The binder, an antibody Fv, covers a largely helical surface of a DUF3717 domain-containing protein from Pseudomonas, where hydrophobic side chains lie alongside a histidine, an aspartate and a loop arginine.

Target: MTATVTVSIISRADLQDALVRCCDQHPASGNGHCLHPDAALMADLFGLMLHFRKDSTATADINPAIIAAFERWNKAE

Starting design: VH: QVQLVQSGAEVKKPGASVKVSCKASGYTFADYFMQWVRQAPGQGLEWMGYIFPKFGITKYNEKFRGKATMTSDTSASTAYMELSSLRSDDTAVYYCARRSFDDSGMDYWGQGTTVTVSS VL: DIVMTQSPSTLSASVGDRVTITCKASQDIDDDLAWYQQKPGKAPKLLISDASTLQSGVPSRFSGSGSGTEFTLTISSLQPDDFATYFCQQNYELPLTFGQGTKLEIK

Predicted complex (target, then binder):
Amino acid sequence: MTATVTVSIISRADLQDALVRCCDQHPASGNGHCLHPDAALMADLFGLMLHFRKDSTATADINPAIIAAFERWNKAE
Amino acid sequence: QVQLVQSGAEVKKPGASVKVSCKASGYTFADYFMQWVRQAPGQGLEWMGYIFPKFGITKYNEKFRGKATMTSDTSASTAYMELSSLRSDDTAVYYCARRSFDDSGMDYWGQGTTVTVSS
Amino acid sequence: DIVMTQSPSTLSASVGDRVTITCKASQDIDDDLAWYQQKPGKAPKLLISDASTLQSGVPSRFSGSGSGTEFTLTISSLQPDDFATYFCQQNYELPLTFGQGTKLEIK
């Protein structure tokens, strides 16, 4: 597990965009409540940030699986 | 006009289940948190949890984990809360309430659904 | 869990009085506090968000103040429509919690 994490801060706007890209390619199932695994990880963080009005968060204390999911769907190419 | 209309009063026996609905209008349902709050007779307000309909994100007050299940149907602009294994101390008024992005408060409330559990 | 403690539990006042209701948080919650009014048989109504922000359509005689652990709701000149129960609520962390309520009664 030697993936380089290139982001130190995740913005809520970028996280939302990544989540939407994942959901566009992998639409939710089960009455809209069964998300793709990457989308579920990003949605968990996005929901807390949105509810508590956090525009950004530092990656140091975030579950690495969430960061990895975000990196897969962030639109840097 | 934002409006939340809840399903009607329910009388249930212990051990039964009930599903309360909350139909939203006047805003984009999927974009706002829907909160559930209960009020036992003559008592204060208790936060039960929320759902964010766009992604089906739920959080529960630990007190209600396993008792309450929150779901939504975005195509019907409706949130649901099911209470299982009802007991007499589940007798209360149950409210749905919307939370705005920009404020710390619940700005629109349903009229409440009275659930009475008696033998 | 953050405990919200209101005082007094019951307040008797006359039309025209200035009244103050206090809410204390068991920890610092910045200004993430809301005030609600509830009349018997009715849903709560949001009056104040973020400790001091008056909601649209709420009369200007209502004001909120405070930050950290101590907050107040003030009604500058009490009207007949203001006799109700008032609740504070923190939105700082889960679970969201309410104060036990303050019943404002006619003297």

Structures and binding outcomes alike are computer predictions, not measurements. Binder residues are marked HC (heavy chain) or LC (light chain) and numbered sequentially along each chain; unmarked residues belong to the target. Each step is compared with the baseline, the best design up to that point.

## Step 1: LC 93 and 94

CDR-L3 receives aspartate in place of LC Glu93, which grazes Phe52, and asparagine in place of LC Leu94, which packs against it. A large predicted loss follows. The variant cannot be placed reliably on the target. Losing a hydrophobic partner for Phe52 may matter, but the mutations are not separated.

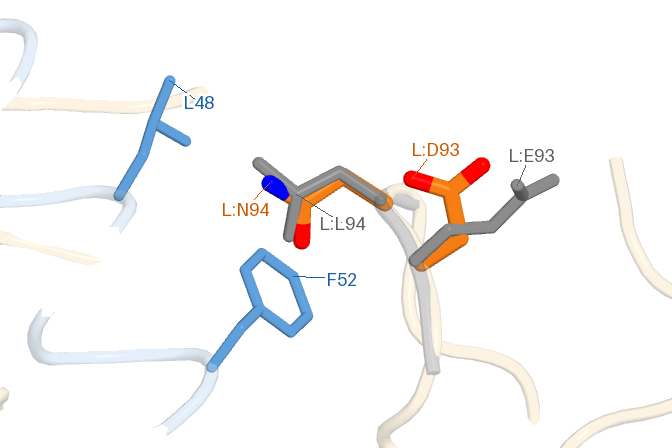
LC Asp93 and LC Asn94 laid onto the earlier design's pose near Leu48 and Phe52, with old side chains gray, new ones orange and target residues blue. In every panel, a dashed line is a polar contact in that particular model; a bond that most other predictions lack is treated as absent in the text.

## Step 2: HC 55 and LC 96

Leucine in place of HC Phe55, which contacts Leu19, Cys23 and Phe46, accompanies phenylalanine in place of LC Leu96, which contacts His51 and Phe52. The predicted loss is large. No dependable pose emerges; shrinking one side chain or enlarging the other could spoil the fit.

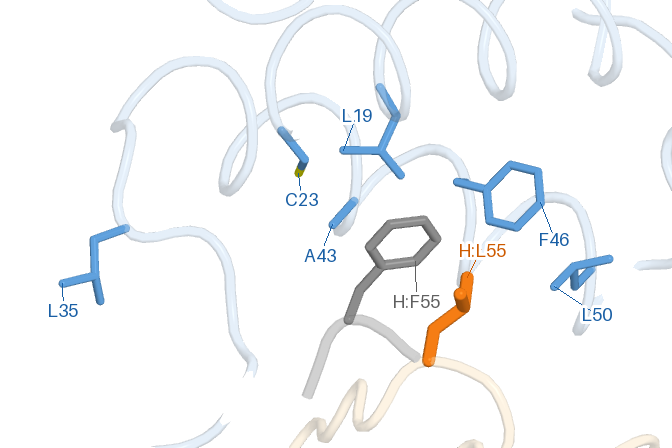
Leucine in place of HC Phe55, with target residues including Leu19, Cys23 and Phe46.

## Step 3: LC 93

Leucine goes in place of LC Glu93, at the fringe of Phe52. The result is a predicted loss. Leucine touches Phe52 just as lightly, so the contacts offer no explanation.

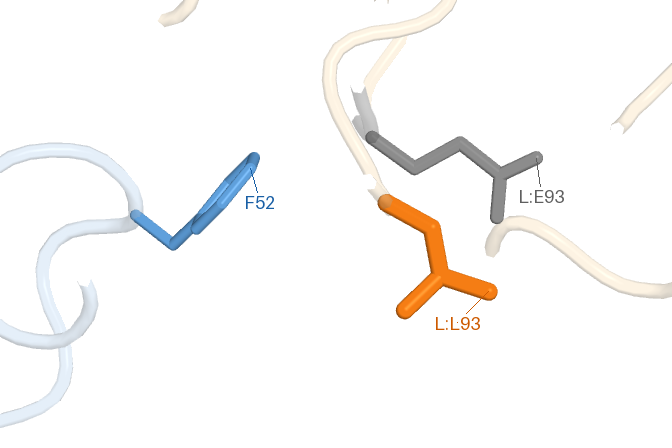
Leucine in place of LC Glu93, beside Phe52.

## Step 4: HC 55 and 99

Methionine in place of HC Phe55 alters the partner of Leu19, Cys23 and Phe46. Serine goes in place of HC Arg99, which lies against His51 and hydrogen-bonds to its backbone. Together they bring a large predicted loss. The pose becomes uncertain, and either mutation could have removed needed packing.

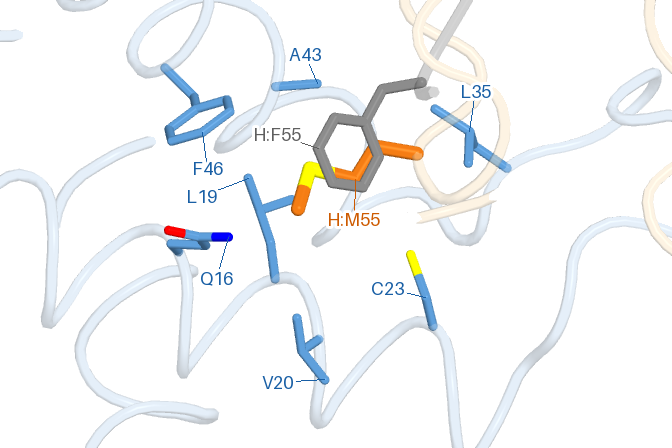
Methionine in place of HC Phe55, with target residues including Leu19, Cys23 and Phe46.

## Step 5: HC 33 and 101

This variant has serine in place of HC Phe33, which covers Gly47, Leu50 and His51, and tyrosine in place of HC Phe101, which meets Leu50. It shows a large predicted loss. No reliable complex is modelled, perhaps because serine leaves the helix uncovered, though tyrosine may contribute.

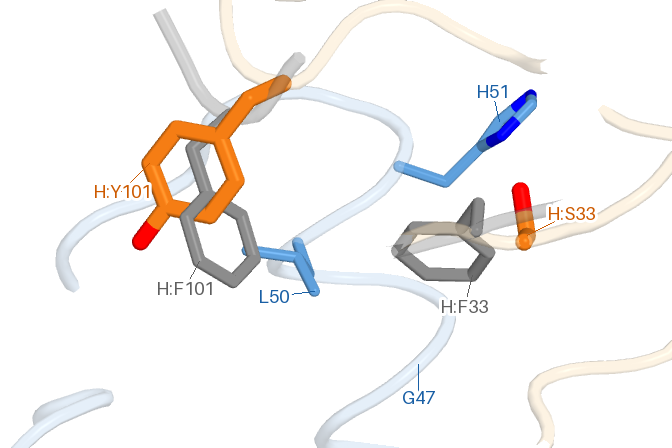
HC Ser33 and HC Tyr101 replacing phenylalanines, with Gly47, Leu50 and His51.

## Step 6: HC 101

Valine in place of HC Phe101 removes a CDR-H3 ring that rests on Leu50. A predicted gain makes this the baseline, replacing the starting design. Valine only brushes Arg53, so added contact does not explain it; a more compact side chain may let the loop settle better.

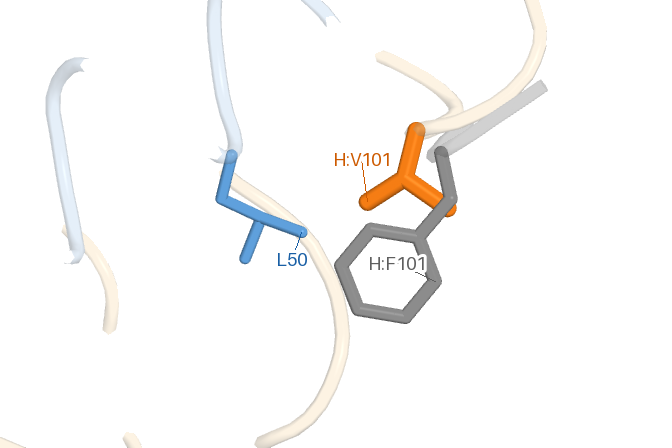
Valine in place of HC Phe101, near Leu50.

## Step 7: HC 55

Leucine in place of HC Phe55, the CDR-H2 ring against Leu19, Cys23 and Phe46, now comes alone. It gives a predicted loss. Leucine keeps only Phe46, suggesting that it cannot span this hydrophobic patch.

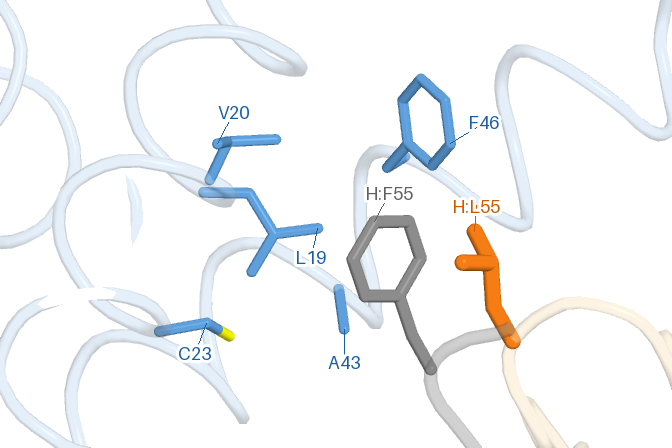
Leucine in place of HC Phe55, with Leu19, Val20, Cys23, Ala43 and Phe46.

## Step 8: HC 101

Alanine in place of HC Val101 trims a side chain that skims Arg53. The outcome is a predicted loss, and valine stays. Alanine makes no lasting target contact. With valine ahead of both phenylalanine and alanine, intermediate size appears to suit this position.

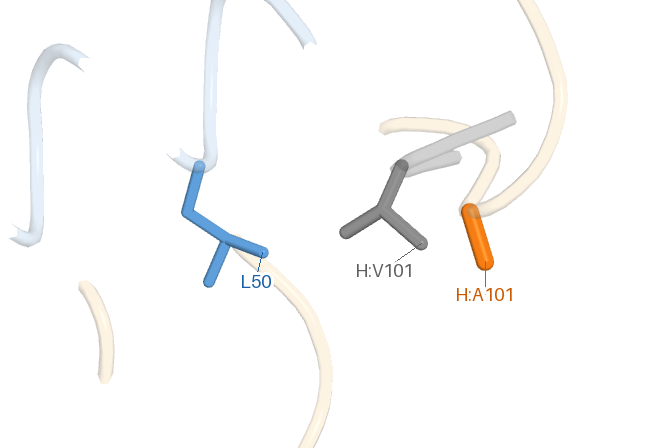
Alanine in place of HC Val101, near Leu50.

## Step 9: HC 33

CDR-H1 takes threonine in place of HC Phe33, which lies over Gly47, Leu50 and His51. This produces a large predicted loss, with no trustworthy pose. Glycine leaves a shallow hollow on a helix, which a ring probably fills better than a short polar side chain.

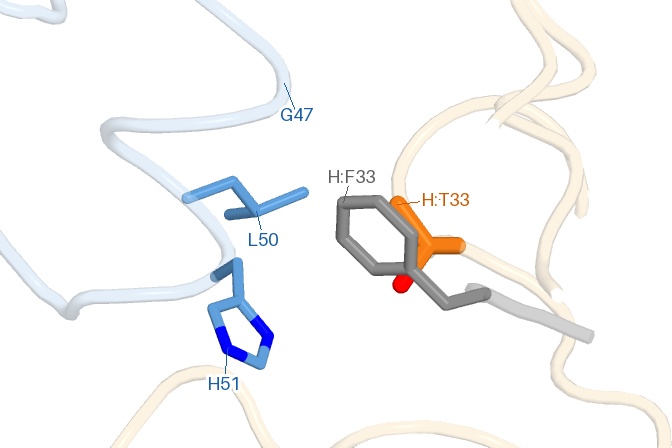
Threonine in place of HC Phe33, with Gly47, Leu50 and His51.

## Step 10: HC 103 and 104

Valine in place of HC Asp103 and glycine in place of HC Ser104 alter two residues in marginal contact with Arg53. Predicted binding hardly moves, and neither is kept. Both contacts remain faint, consistent with a peripheral role.

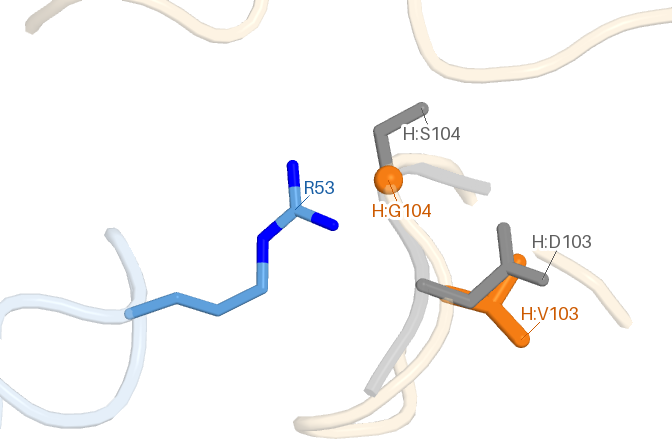
Valine in place of HC Asp103 and glycine in place of HC Ser104, near Arg53.

## Step 11: HC 33

Leucine is tried in place of HC Phe33, the partner of Gly47, Leu50 and His51. A large predicted loss results, and the binder has no well-defined placement. Hydrophobicity alone seems insufficient here; the ring's size or flatness probably matters.

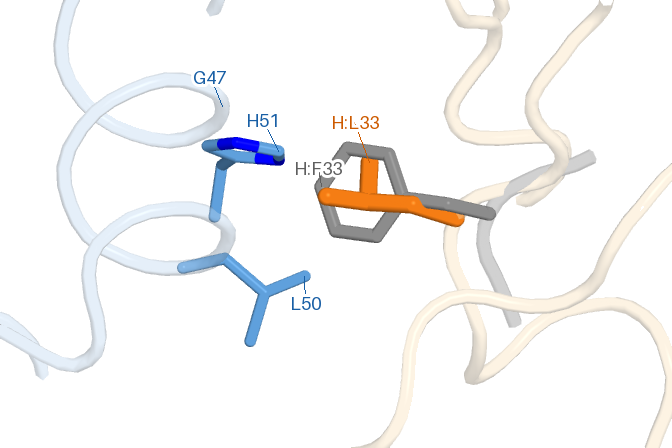
Leucine in place of HC Phe33, with Gly47, Leu50 and His51.

## Step 12: HC 99

Phenylalanine goes in place of HC Arg99, which contacts His51, bonds to its backbone and sits near the like-charged Arg53. The mutation yields a predicted gain and joins the baseline. The ring keeps the His51 packing without the hydrogen bond, while HC Val101 now packs against Arg53 and LC Leu94 reaches Leu48. Relieving charge repulsion while preserving bulk plausibly outweighs the lost bond.

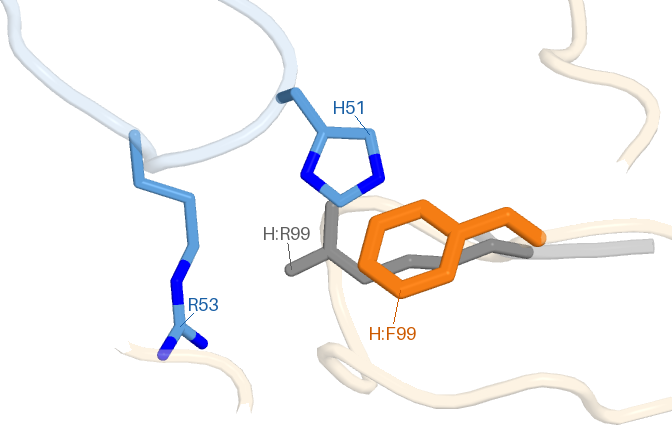
Phenylalanine in place of HC Arg99, with His51 and Arg53.

## Step 13: HC 34

Isoleucine in place of HC Met34 changes a CDR-H1 residue with no persistent target contact. The prediction is essentially unchanged, so methionine stays. Isoleucine also makes no stable contact, probably because this position faces into the antibody.

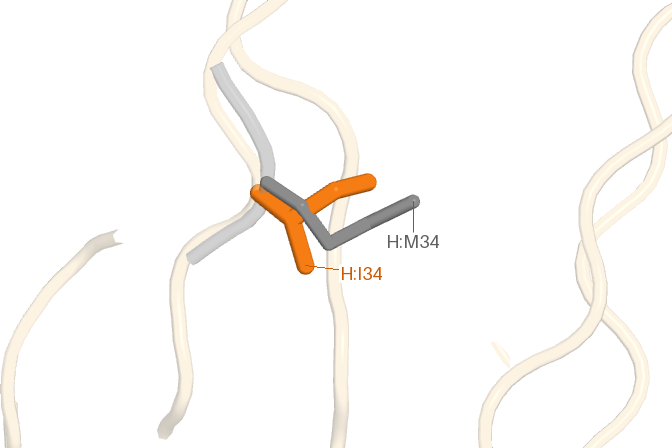
Isoleucine in place of HC Met34, with no target residue near enough to draw.

## Step 14: HC 57 and 102

Asparagine in place of HC Ile57, which rests on Ala43 and Gly47, comes with glutamate in place of HC Asp102, which in this baseline only grazes Arg53. The pair brings a predicted gain and is carried forward. HC Asn57 packs against Ala43 and hydrogen-bonds to its backbone. The HC Glu102 backbone bonds to Arg53 and HC Phe55 meets Cys23, restoring contacts seen at the start. The hydrogen bonds may help, but neither mutation can be credited alone.

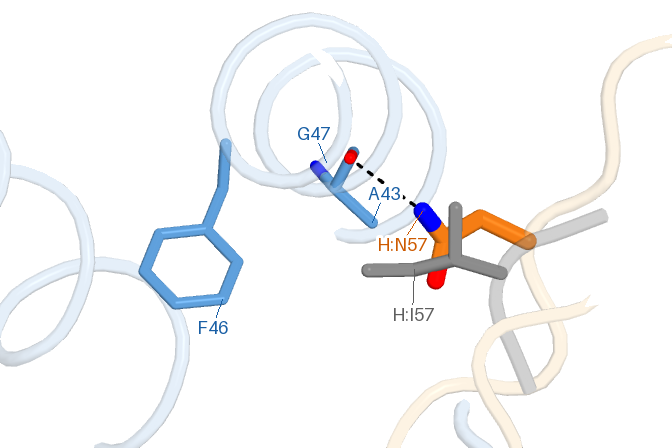
Asparagine in place of HC Ile57, with Ala43, Phe46 and Gly47.

## Step 15: LC 94

Isoleucine in place of LC Leu94 reshapes a side chain touching Leu48 and Phe52. Predicted binding stays about level, and leucine is retained. Isoleucine holds only Phe52, which may be the more important contact.

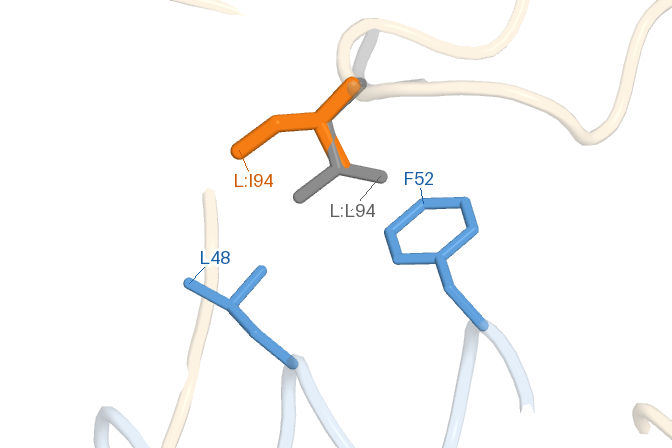
Isoleucine in place of LC Leu94, with Leu48 and Phe52.

## Step 16: HC 52

CDR-H2 receives alanine in place of HC Phe52, which lies against Phe46 and Leu50. A predicted loss leaves the baseline as it is. Alanine has no steady hold on the target, and HC Phe55 loses Phe46, suggesting that the two binder rings support each other.

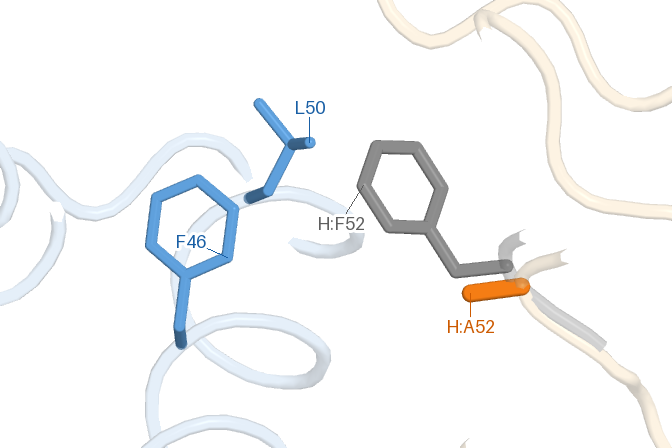
Alanine in place of HC Phe52, with Phe46 and Leu50.

## Step 17: LC 93

Lysine in place of LC Glu93 reverses a charge at the edge of Phe52. There is no appreciable predicted change, and glutamate stays. The contact remains slight. Since either charge fares better than leucine, this position may be exposed and prefer a polar residue.

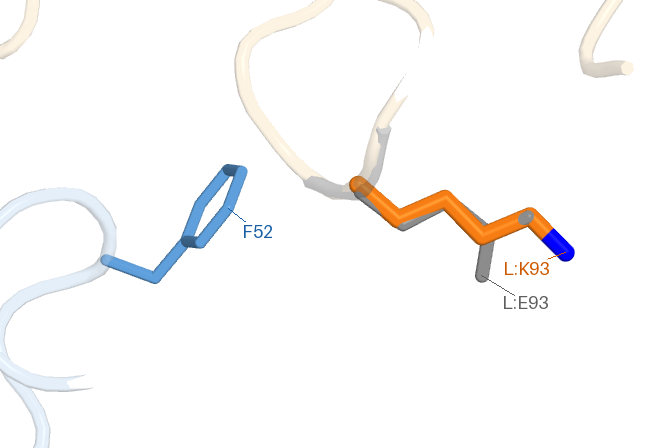
Lysine in place of LC Glu93, beside Phe52.

## The final design

The best design is the step 14 variant, which differs from the start by HC Asn57, HC Phe99, HC Val101 and HC Glu102. Its overall predicted gain is large, and its interface is modelled with confidence.

Final design: VH: QVQLVQSGAEVKKPGASVKVSCKASGYTFADYFMQWVRQAPGQGLEWMGYIFPKFGNTKYNEKFRGKATMTSDTSASTAYMELSSLRSDDTAVYYCARFSVEDSGMDYWGQGTTVTVSS VL: DIVMTQSPSTLSASVGDRVTITCKASQDIDDDLAWYQQKPGKAPKLLISDASTLQSGVPSRFSGSGSGTEFTLTISSLQPDDFATYFCQQNYELPLTFGQGTKLEIK

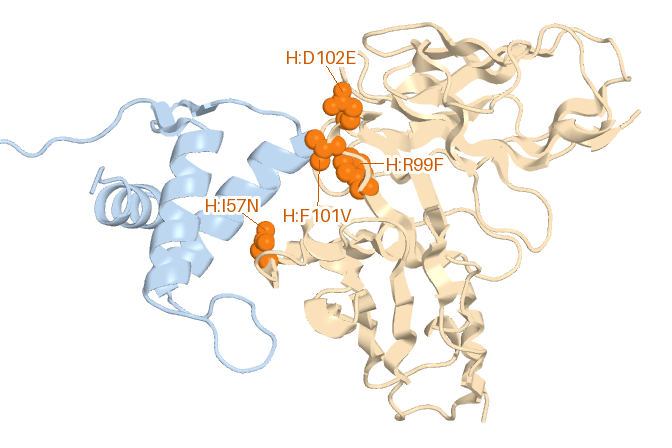
The whole final complex, with the target pale blue, the binder pale orange and side chains that differ from the start as orange spheres.

The predictions favor aromatic rings along the target's helical face: HC Phe33 over Gly47, Leu50 and His51, HC Phe52 against Phe46 and Leu50, HC Phe55 across Leu19, Cys23, Ala43 and Phe46, and HC Phe99 on His51. Aliphatic side chains at LC 94 and LC 96 cover target Phe52, and a medium-sized valine suits HC 101.

Polar contacts complete the modelled interface. HC Asn57 and HC Glu102 are favored as a pair. HC Gln35 hydrogen-bonds to His51, HC Lys59 forms a salt bridge with Asp44, and LC Asp32 and LC Asp50 pair with Arg53, although no step tests these residues.

The predictions disfavor smaller, nonaromatic residues at HC 52, HC 55 and especially HC 33, as well as phenylalanine or alanine at HC 101, leucine at LC 93 and, probably, positive charge at HC 99 beside Arg53.